# Side-chain changes in a minibinder against a bacterial acyl-CoA thioesterase

The starting design was a helical minibinder of 94 residues, with no well-defined position on its target, a bacterial acyl-CoA thioesterase. All structures and outcomes described here were computed with a structural model and, though plausible, have not been checked by experiment.

Target sequence: MHTEMTFVVEDEHTDELGHLNHVAAVRMLEQARDDWYHACGLYRDDPNRYGTVIVNVNYDYHNECFIGEKLRVTTTPERMGTKSIVLSHKILKPNDERAVSGKAISVVMDMYERAVVPVPECIAIQFARTD

Starting binder sequence: SKEAEKLFDQLVDVKAKLRPVEKNNPNPEADELINEALTLFQKFLDNDDDDLAEEVLKLIKKFVKNVKDLSDKLFDAAKKFEKDFKEFLEKRKQ

Modelled complex:
């Protein structure tokens, strides 16, 4: 499943140079991941049972974004293991130019058992291939 | 390969074990080593480049030495990954 969110760059998101600061970009990516997991149905049966935990993020910053620009933040399933999830991200400017790209490695935690669990089926199905 | 993806999972687990150990005792060197190793491992999975895999092994050897005294659980997981990954690389060279 491929998801997309949109954000408008607001004054509070910009740095002293008047462009989107890296903390704001990270927050947009974090919200986009939460949207993706929500769309998978991870929280459907019990909103408190599972949480996602970032293990690693790697982001490249390609182009500046300015106040008033409407950004598209995309999330795509890339790879999974037994317990790990790799999601691919882009932040795209209105002209489809890449502002940010990268990957996030996450695990799913059972919050009641306080343990990392195998990737739940609702997520695992998003990585299914033709075979 | 499935074996390489299983090893990637194992490395992610090592990083997950580091987080609670650092809550009150940050270790920036350990963070840098494991994060770089995860980054290079992903590139190895994408490109099947044995030079990247060898670099991952170098980083993990340093990581194991760095975390030796922090937590038995973390140290054991890191050493197991190092052993398993080294064996994996030896098999690829045959």
């Amino acid at each position: 499943m491929h998801t997309e969110m949109t954000f408008v760059v607001e004054d509070e998101h910009t740095d002293e140079l008047g462009h989107l600061n890296h903390v704001a970009a990270v927050r947009m990516l974090e919200q986009a991941r939460d949207d993706w997991y929500h769309a998978c149905g991870l929280y459907r049966d019990d909103p408190n049972r599972y949480g996602t935990v970032i293990v690693n993020v790697n982001y490249d910053y390609h182009n500046e974004c300015f106040i008033g620009e409407k950004l598209r933040v995309t999330t795509t399933p890339e790879r999974m293991g037994t317990k790990s999830i790799v999601l691919s991200h882009k932040i795209l400017k209105p002209n489809d130019e890449r502002a940010v790209s990268g990957k996030a490695i996450s695990v799913v935690m059972d919050m009641y058992e306080r343990a990392v669990v195998p990737v739940p089926e609702c997520i695992a199905i998003q990585f299914a291939r033709t075979d | 390969s499935k074996e390489a993806e299983k090893l990637f999972d194992q490395l992610v687990d090592v990083k997950a074990k580091l987080r609670p150990v650092e809550k009150n005792n940050p270790n920036p060197e350990a963070d840098e080593l494991i994060n770089e190793a995860l980054t290079l491992f992903q590139k190895f999975l994408d490109n099947d480049d044995d030079d990247l895999a060898e670099e991952v092994l170098k980083l993990i050897k340093k990581f194991v030495k760095n975390v030796k005294d922090l937590s038995d659980k973390l140290f054991d997981a890191a050493k197991k990954f190092e052993k398993d990954f080294k064996e994996f690389l030896e098999k690829r060279k045959q």

Each mutant was made from, and compared with, the best design so far. Changed residues always belong to the binder.

## Helix 1 and accompanying positions

The first mutant had leucine in place of Asp9 and arginine in place of Lys15 on helix 1, with tyrosine in place of Leu38 on helix 2. It was predicted to bind worse. Neither design docked reliably, so contacts could not explain the difference.

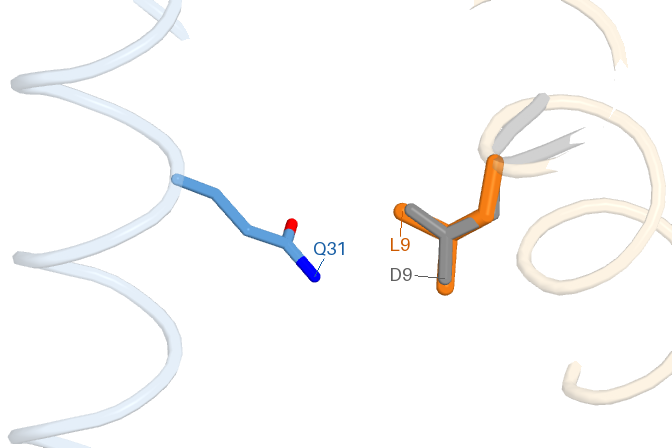
Leucine in place of Asp9 near target Gln31, in an overlay with the old side chain gray, the new one orange and target residues blue. Here and below, any dashes link polar atoms that lie close in one sampled model; the text follows the consensus of the predictions, so the two can differ.

With glutamate in place of Asp9, Asp46 (helix 2) and Arg92 (helix 4), computed binding went down. Lengthening two acidic side chains and reversing a positive charge left the placement uncertain.

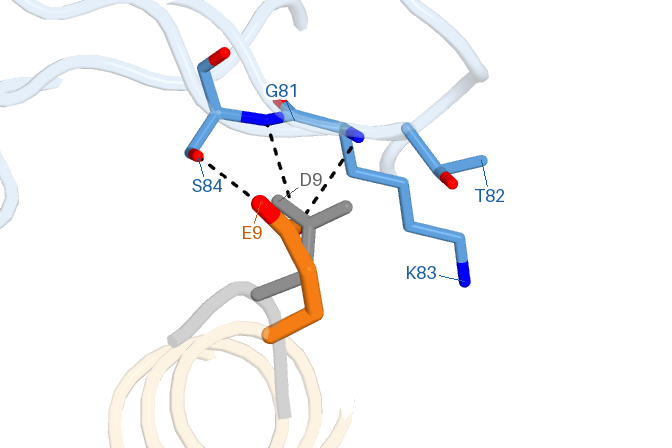
Glutamate in place of Asp9, with target residues Gly81 to Ser84.

Methionine in place of Glu5, glutamate in place of Asp9 and tyrosine in place of Arg19 underperformed in silico. This reworked helix 1 had no dependable contacts to interpret.

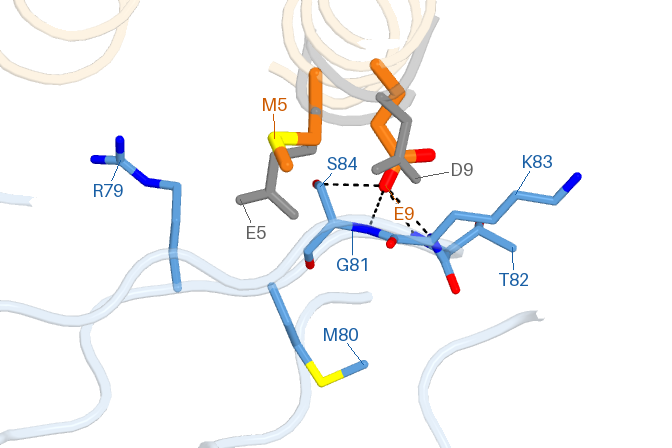
Glutamate in place of Asp9 and methionine in place of Glu5, with target residues Arg79 to Ser84.

Tyrosine in place of both Phe8 and Arg19, with asparagine in place of Asp9, was disfavored by the calculation. Trading charges for neutral polar groups produced no settled binding mode.

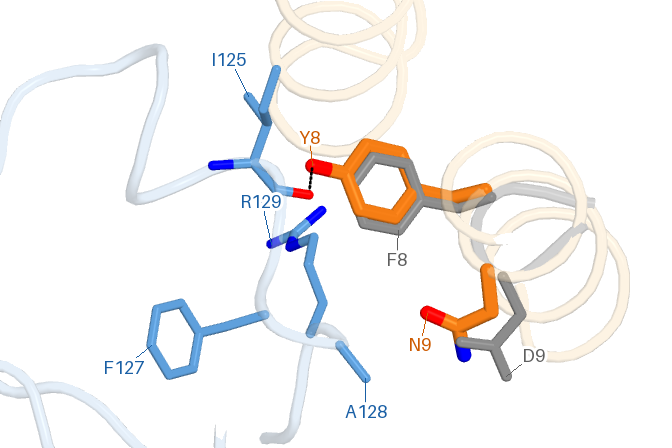
Overlay of asparagine in place of Asp9 and tyrosine in place of Phe8, near target Ile125, Phe127 and Arg129.

Histidine in place of both Lys15 and Arg19 lowered computed binding. With these shorter, largely uncharged side chains, the binder's position remained unclear.

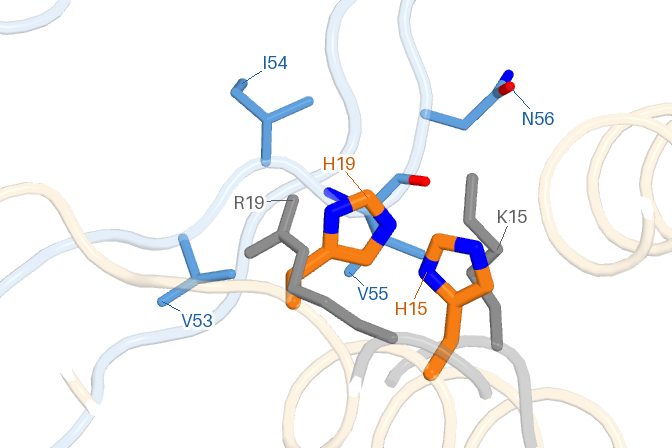
Histidine in place of Lys15 and Arg19, with target residues Val53 to Asn56.

A mutant with leucine in place of Val12 and tryptophan in place of Arg19 was predicted to bind worse. The added hydrophobic bulk did not define an interface.

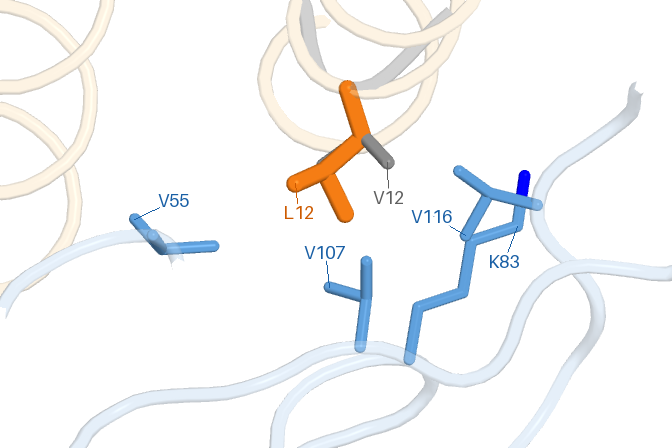
Overlay of leucine in place of Val12, with target Val55, Lys83, Val107 and Val116.

## The middle and end of helix 2

Methionine in place of Arg19, combined on helix 2 with arginine in place of Gln42 and valine in place of Leu45, underperformed in silico. It too lacked a reliable placement, and the starting design remained the best design so far.

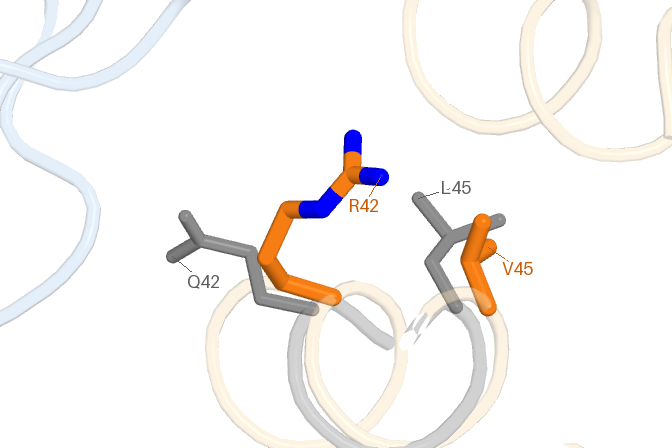
Overlay of arginine in place of Gln42 and valine in place of Leu45, with no target residue near enough to draw.

Asparagine in place of both Thr39 and Gln42, with phenylalanine in place of Leu45, was favored by the calculation. A defined complex now emerged. Asn39 lay against target Asn58 and hydrogen-bonded to it, while Asn42 hydrogen-bonded to target Arg79 and Phe45 rested on that same arginine. Amides suit such polar partners, and an aromatic ring can lie along an arginine side chain, so these changes may have fixed helix 2 in position. Their separate contributions were unknown, and all three were carried forward.

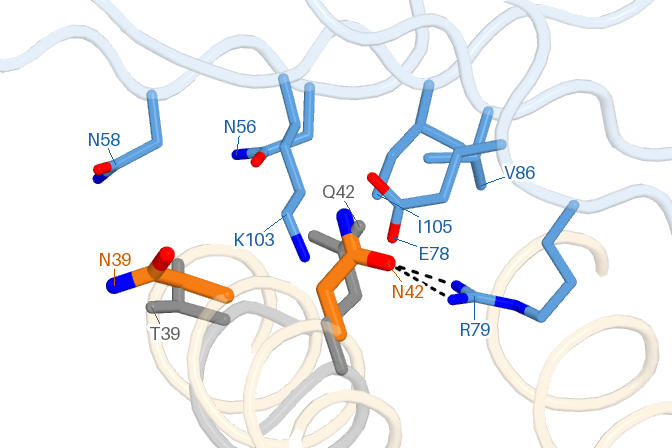
Asparagine in place of Gln42 and Thr39, with target residues including Asn56, Asn58, Arg79 and Lys103.

## Helix 1 at the Gly81–Ser84 loop and Val55 strand

Computed binding fell sharply with leucine in place of Glu5, lysine in place of Asp9 and phenylalanine in place of Arg19. Glu5 had leaned on target Arg79, and Arg19 had only grazed target Val53 and Ile54. Asp9 had nestled against the target loop at Gly81 and Thr82, hydrogen-bonding to the backbone of Lys83 and Ser84 and to the Ser84 side chain. Lysine cannot accept hydrogen bonds from backbone NH groups, which may explain why the mutant no longer docked reliably.

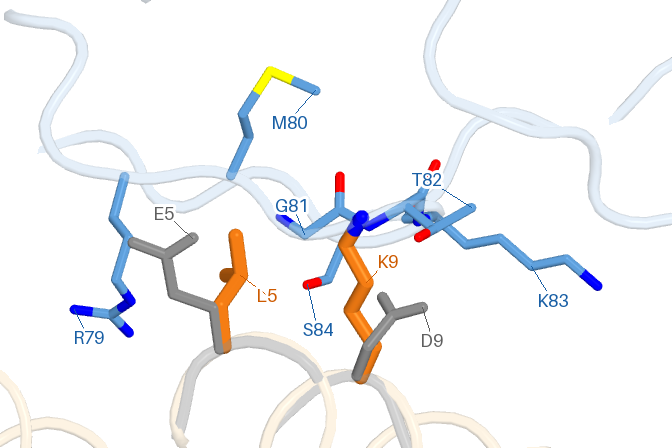
Overlay of lysine in place of Asp9 and leucine in place of Glu5, with target residues Arg79 to Ser84.

Leucine in place of Asp9 and threonine in place of Val12 were together strongly disfavored. The defined placement was again lost. Leucine offered the loop no hydrogen bonds, and threonine put a hydroxyl where Val12 had fitted against target Val55 and Ser84. Either could have contributed.

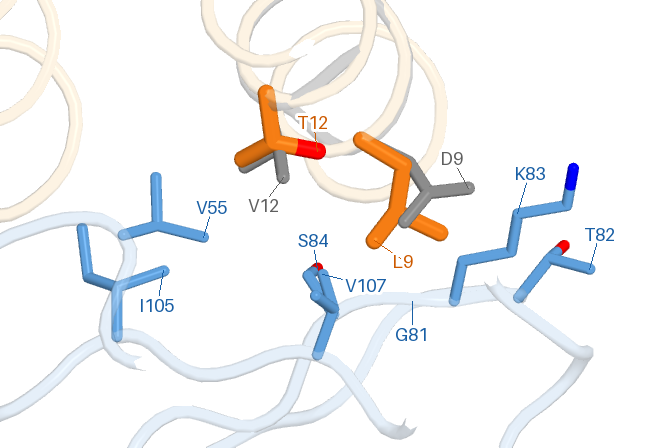
Overlay of leucine in place of Asp9 and threonine in place of Val12, with target Val55 and Gly81 to Ser84.

Lysine in place of Val12, tyrosine in place of Lys15 and glutamine in place of Asp46 gave a mutant predicted to bind far worse. It had no dependable position. Lys15 had lain along target Val55 and hydrogen-bonded to its backbone, and Asp46 had formed a salt bridge with target Lys103, despite the like charge of nearby target Glu78. Giving up these interactions while placing a charge at the snug position 12 plausibly undid the interface.

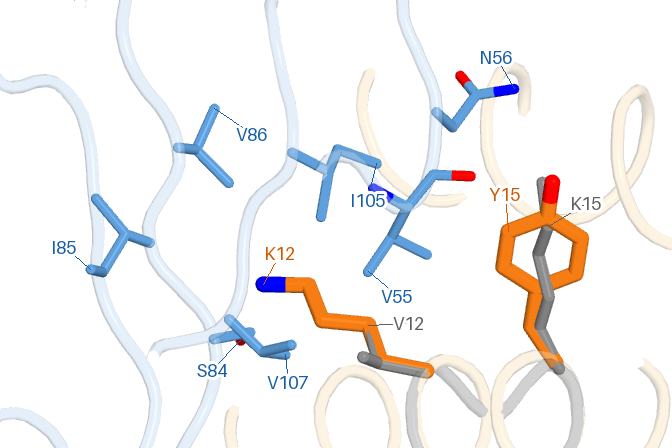
Overlay of lysine in place of Val12 and tyrosine in place of Lys15, with target residues including Val55, Ser84 and Ile105.

With glutamate in place of Asp9 and leucine in place of Ala16, computed binding went up greatly. Glu9 preserved the aspartate's loop contacts and also hydrogen-bonded to the backbone of target Thr82. Leu16 reached target Val107, whereas alanine had made no lasting contact. Both longer side chains apparently spanned gaps, and both were kept. Glu9 had earlier appeared in disfavored mutants, so any benefit probably depended on its accompanying changes or on an already positioned helix 2.

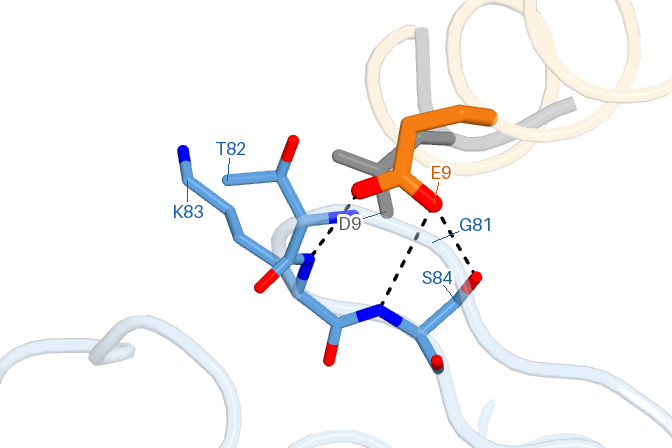
Glutamate in place of Asp9, with the target loop from Gly81 to Ser84.

## Both helices across the target's strands

Alanine in place of Pro20, phenylalanine in place of Leu38 and glutamate in place of Arg92 underperformed in silico. Phe38 added target Val55 to the leucine's contacts with target Asn56 and Ile105, while positions 20 and 92 stayed out of steady contact. Elsewhere, Glu5 left target Arg79, and Asn42 lost its contact with target Ile105 and its backbone hydrogen bond to target Lys103. These losses may have outweighed the gain.

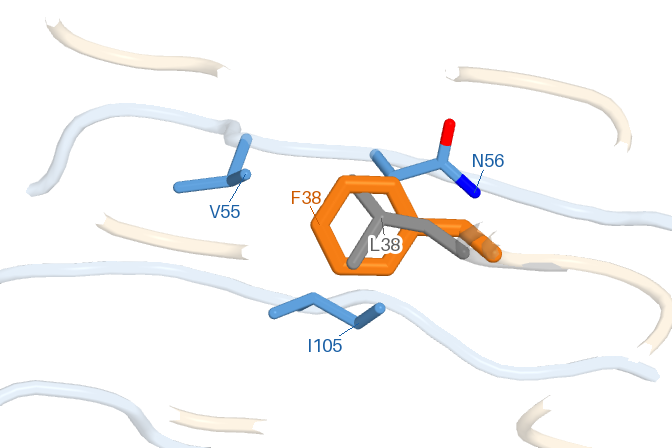
Phenylalanine in place of Leu38, with target Val55, Asn56 and Ile105.

The calculation strongly disfavored alanine in place of Lys15 together with tyrosine in place of Lys43. Ala15 hardly reached target Val55 and could not reproduce the hydrogen bond to its backbone. Tyr43 gave up a salt bridge with target Asp60 and found no steady partner. The same Glu5 and Asn42 contacts disappeared as in the preceding mutant. Loss of the lysines' reach and charge was a likely cause.

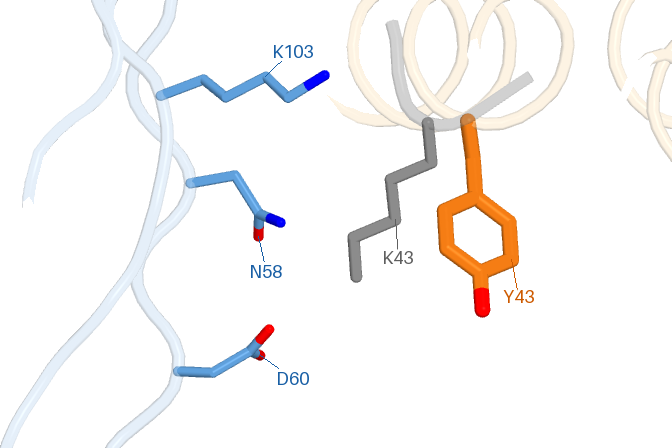
Tyrosine in place of Lys43, with target Asn58, Asp60 and Lys103.

Tryptophan in place of Arg19, phenylalanine in place of Leu38 and alanine in place of Leu40 outperformed the best design so far in silico. Arg19 had by then been hydrogen-bonding to the backbone of target Ile54; Trp19 instead covered target Val53 and Val55. Phe38 again reached Val55, and position 40 remained without a steady contact. Leu16 gained target Val116, and Asn39 shifted its hydrogen bond from target Asn58 to Asn56, while Glu5 lost target Arg79 and Val12 lost target Val55.

Broader coverage of the valines probably helped, although Trp19 and Phe38 had each appeared in a disfavored mutant and neither could be credited alone. All three changes were carried forward.

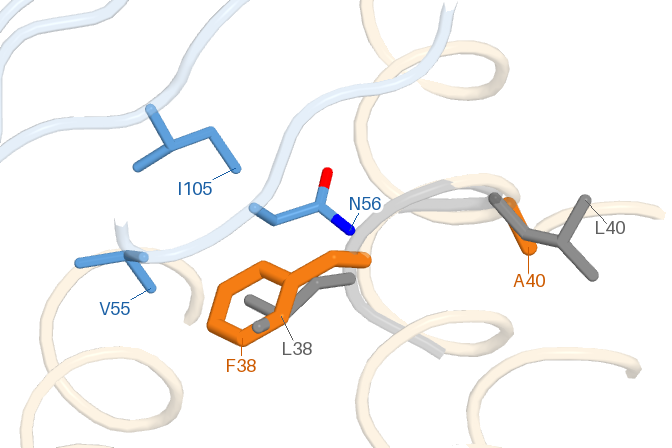
Phenylalanine in place of Leu38 and alanine in place of Leu40, with target Val55, Asn56 and Ile105.

A mutant with valine in place of Phe8 and arginine in place of Lys43 was predicted to bind much worse. Phe8 had pressed against target Val86 and Ile105, whereas valine only brushed Arg79, Ser84 and Ile105. Lys43 had merely skimmed target Asn58 in the parent; Arg43 hydrogen-bonded to it and formed a salt bridge with target Asp60. Asn42 gained a hydrogen bond to target Asn56 but lost those to Arg79 and Lys103, and Asn39 no longer rested on Asn58. The new polar contacts apparently could not offset these losses and the missing ring.

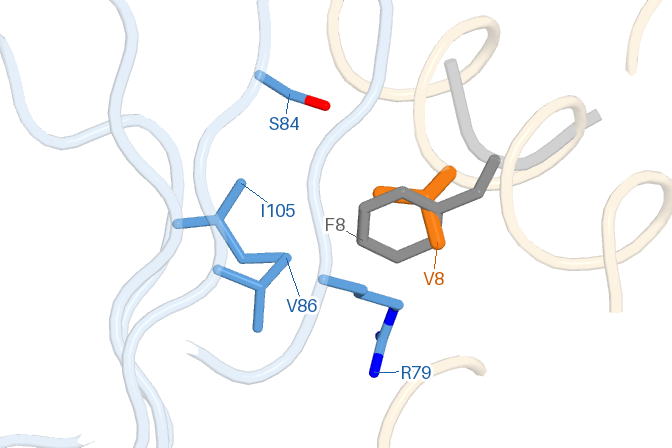
Valine in place of Phe8, with target Arg79, Ser84, Val86 and Ile105.

## The interface as a whole

The best design overall carried Glu9, Leu16, Trp19, Phe38, Asn39, Ala40, Asn42 and Phe45. It had a confidently modelled interface and was predicted to bind far better than the starting design.

Final binder sequence: SKEAEKLFEQLVDVKLKLWPVEKNNPNPEADELINEAFNAFNKFFDNDDDDLAEEVLKLIKKFVKNVKDLSDKLFDAAKKFEKDFKEFLEKRKQ

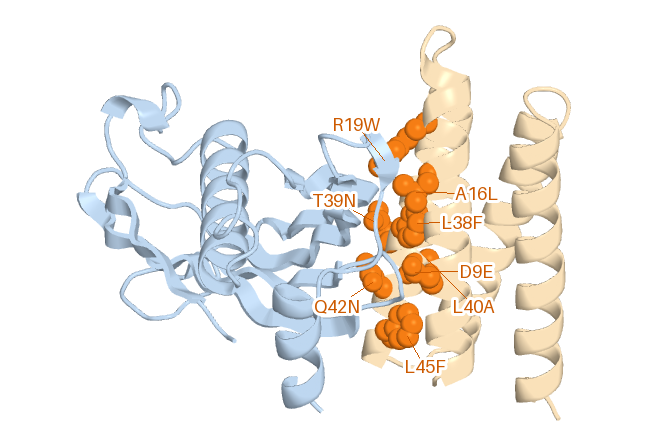
The final complex, with the target pale blue, the binder pale orange and side chains that differ from the start as orange spheres.

The predictions favored hydrophobic coverage of the target's strands: Phe8 on Val86 and Ile105, Leu16 on Val107 and Val116, Trp19 on Val53 and Val55, and Phe38 on Val55 and Ile105. Around this patch, they favored an acidic side chain at binder position 9, glutamate in the best design, to engage the Gly81–Ser84 loop. Val12 fitted beside target Ser84, and Lys15 reached the backbone of target Val55.

On helix 2, the favored arrangement had short amides at 39 and 42 facing target Asn56, Asn58, Arg79 and Lys103, an aromatic ring at 45 against Arg79, and Asp46 paired with Lys103.

Although no change was tested alone, the predictions argued against a nonpolar or positive residue at 9, a small one at 8, a polar one at 12, and replacing Lys15. An added contact was no guarantee of better computed binding when established ones were lost elsewhere.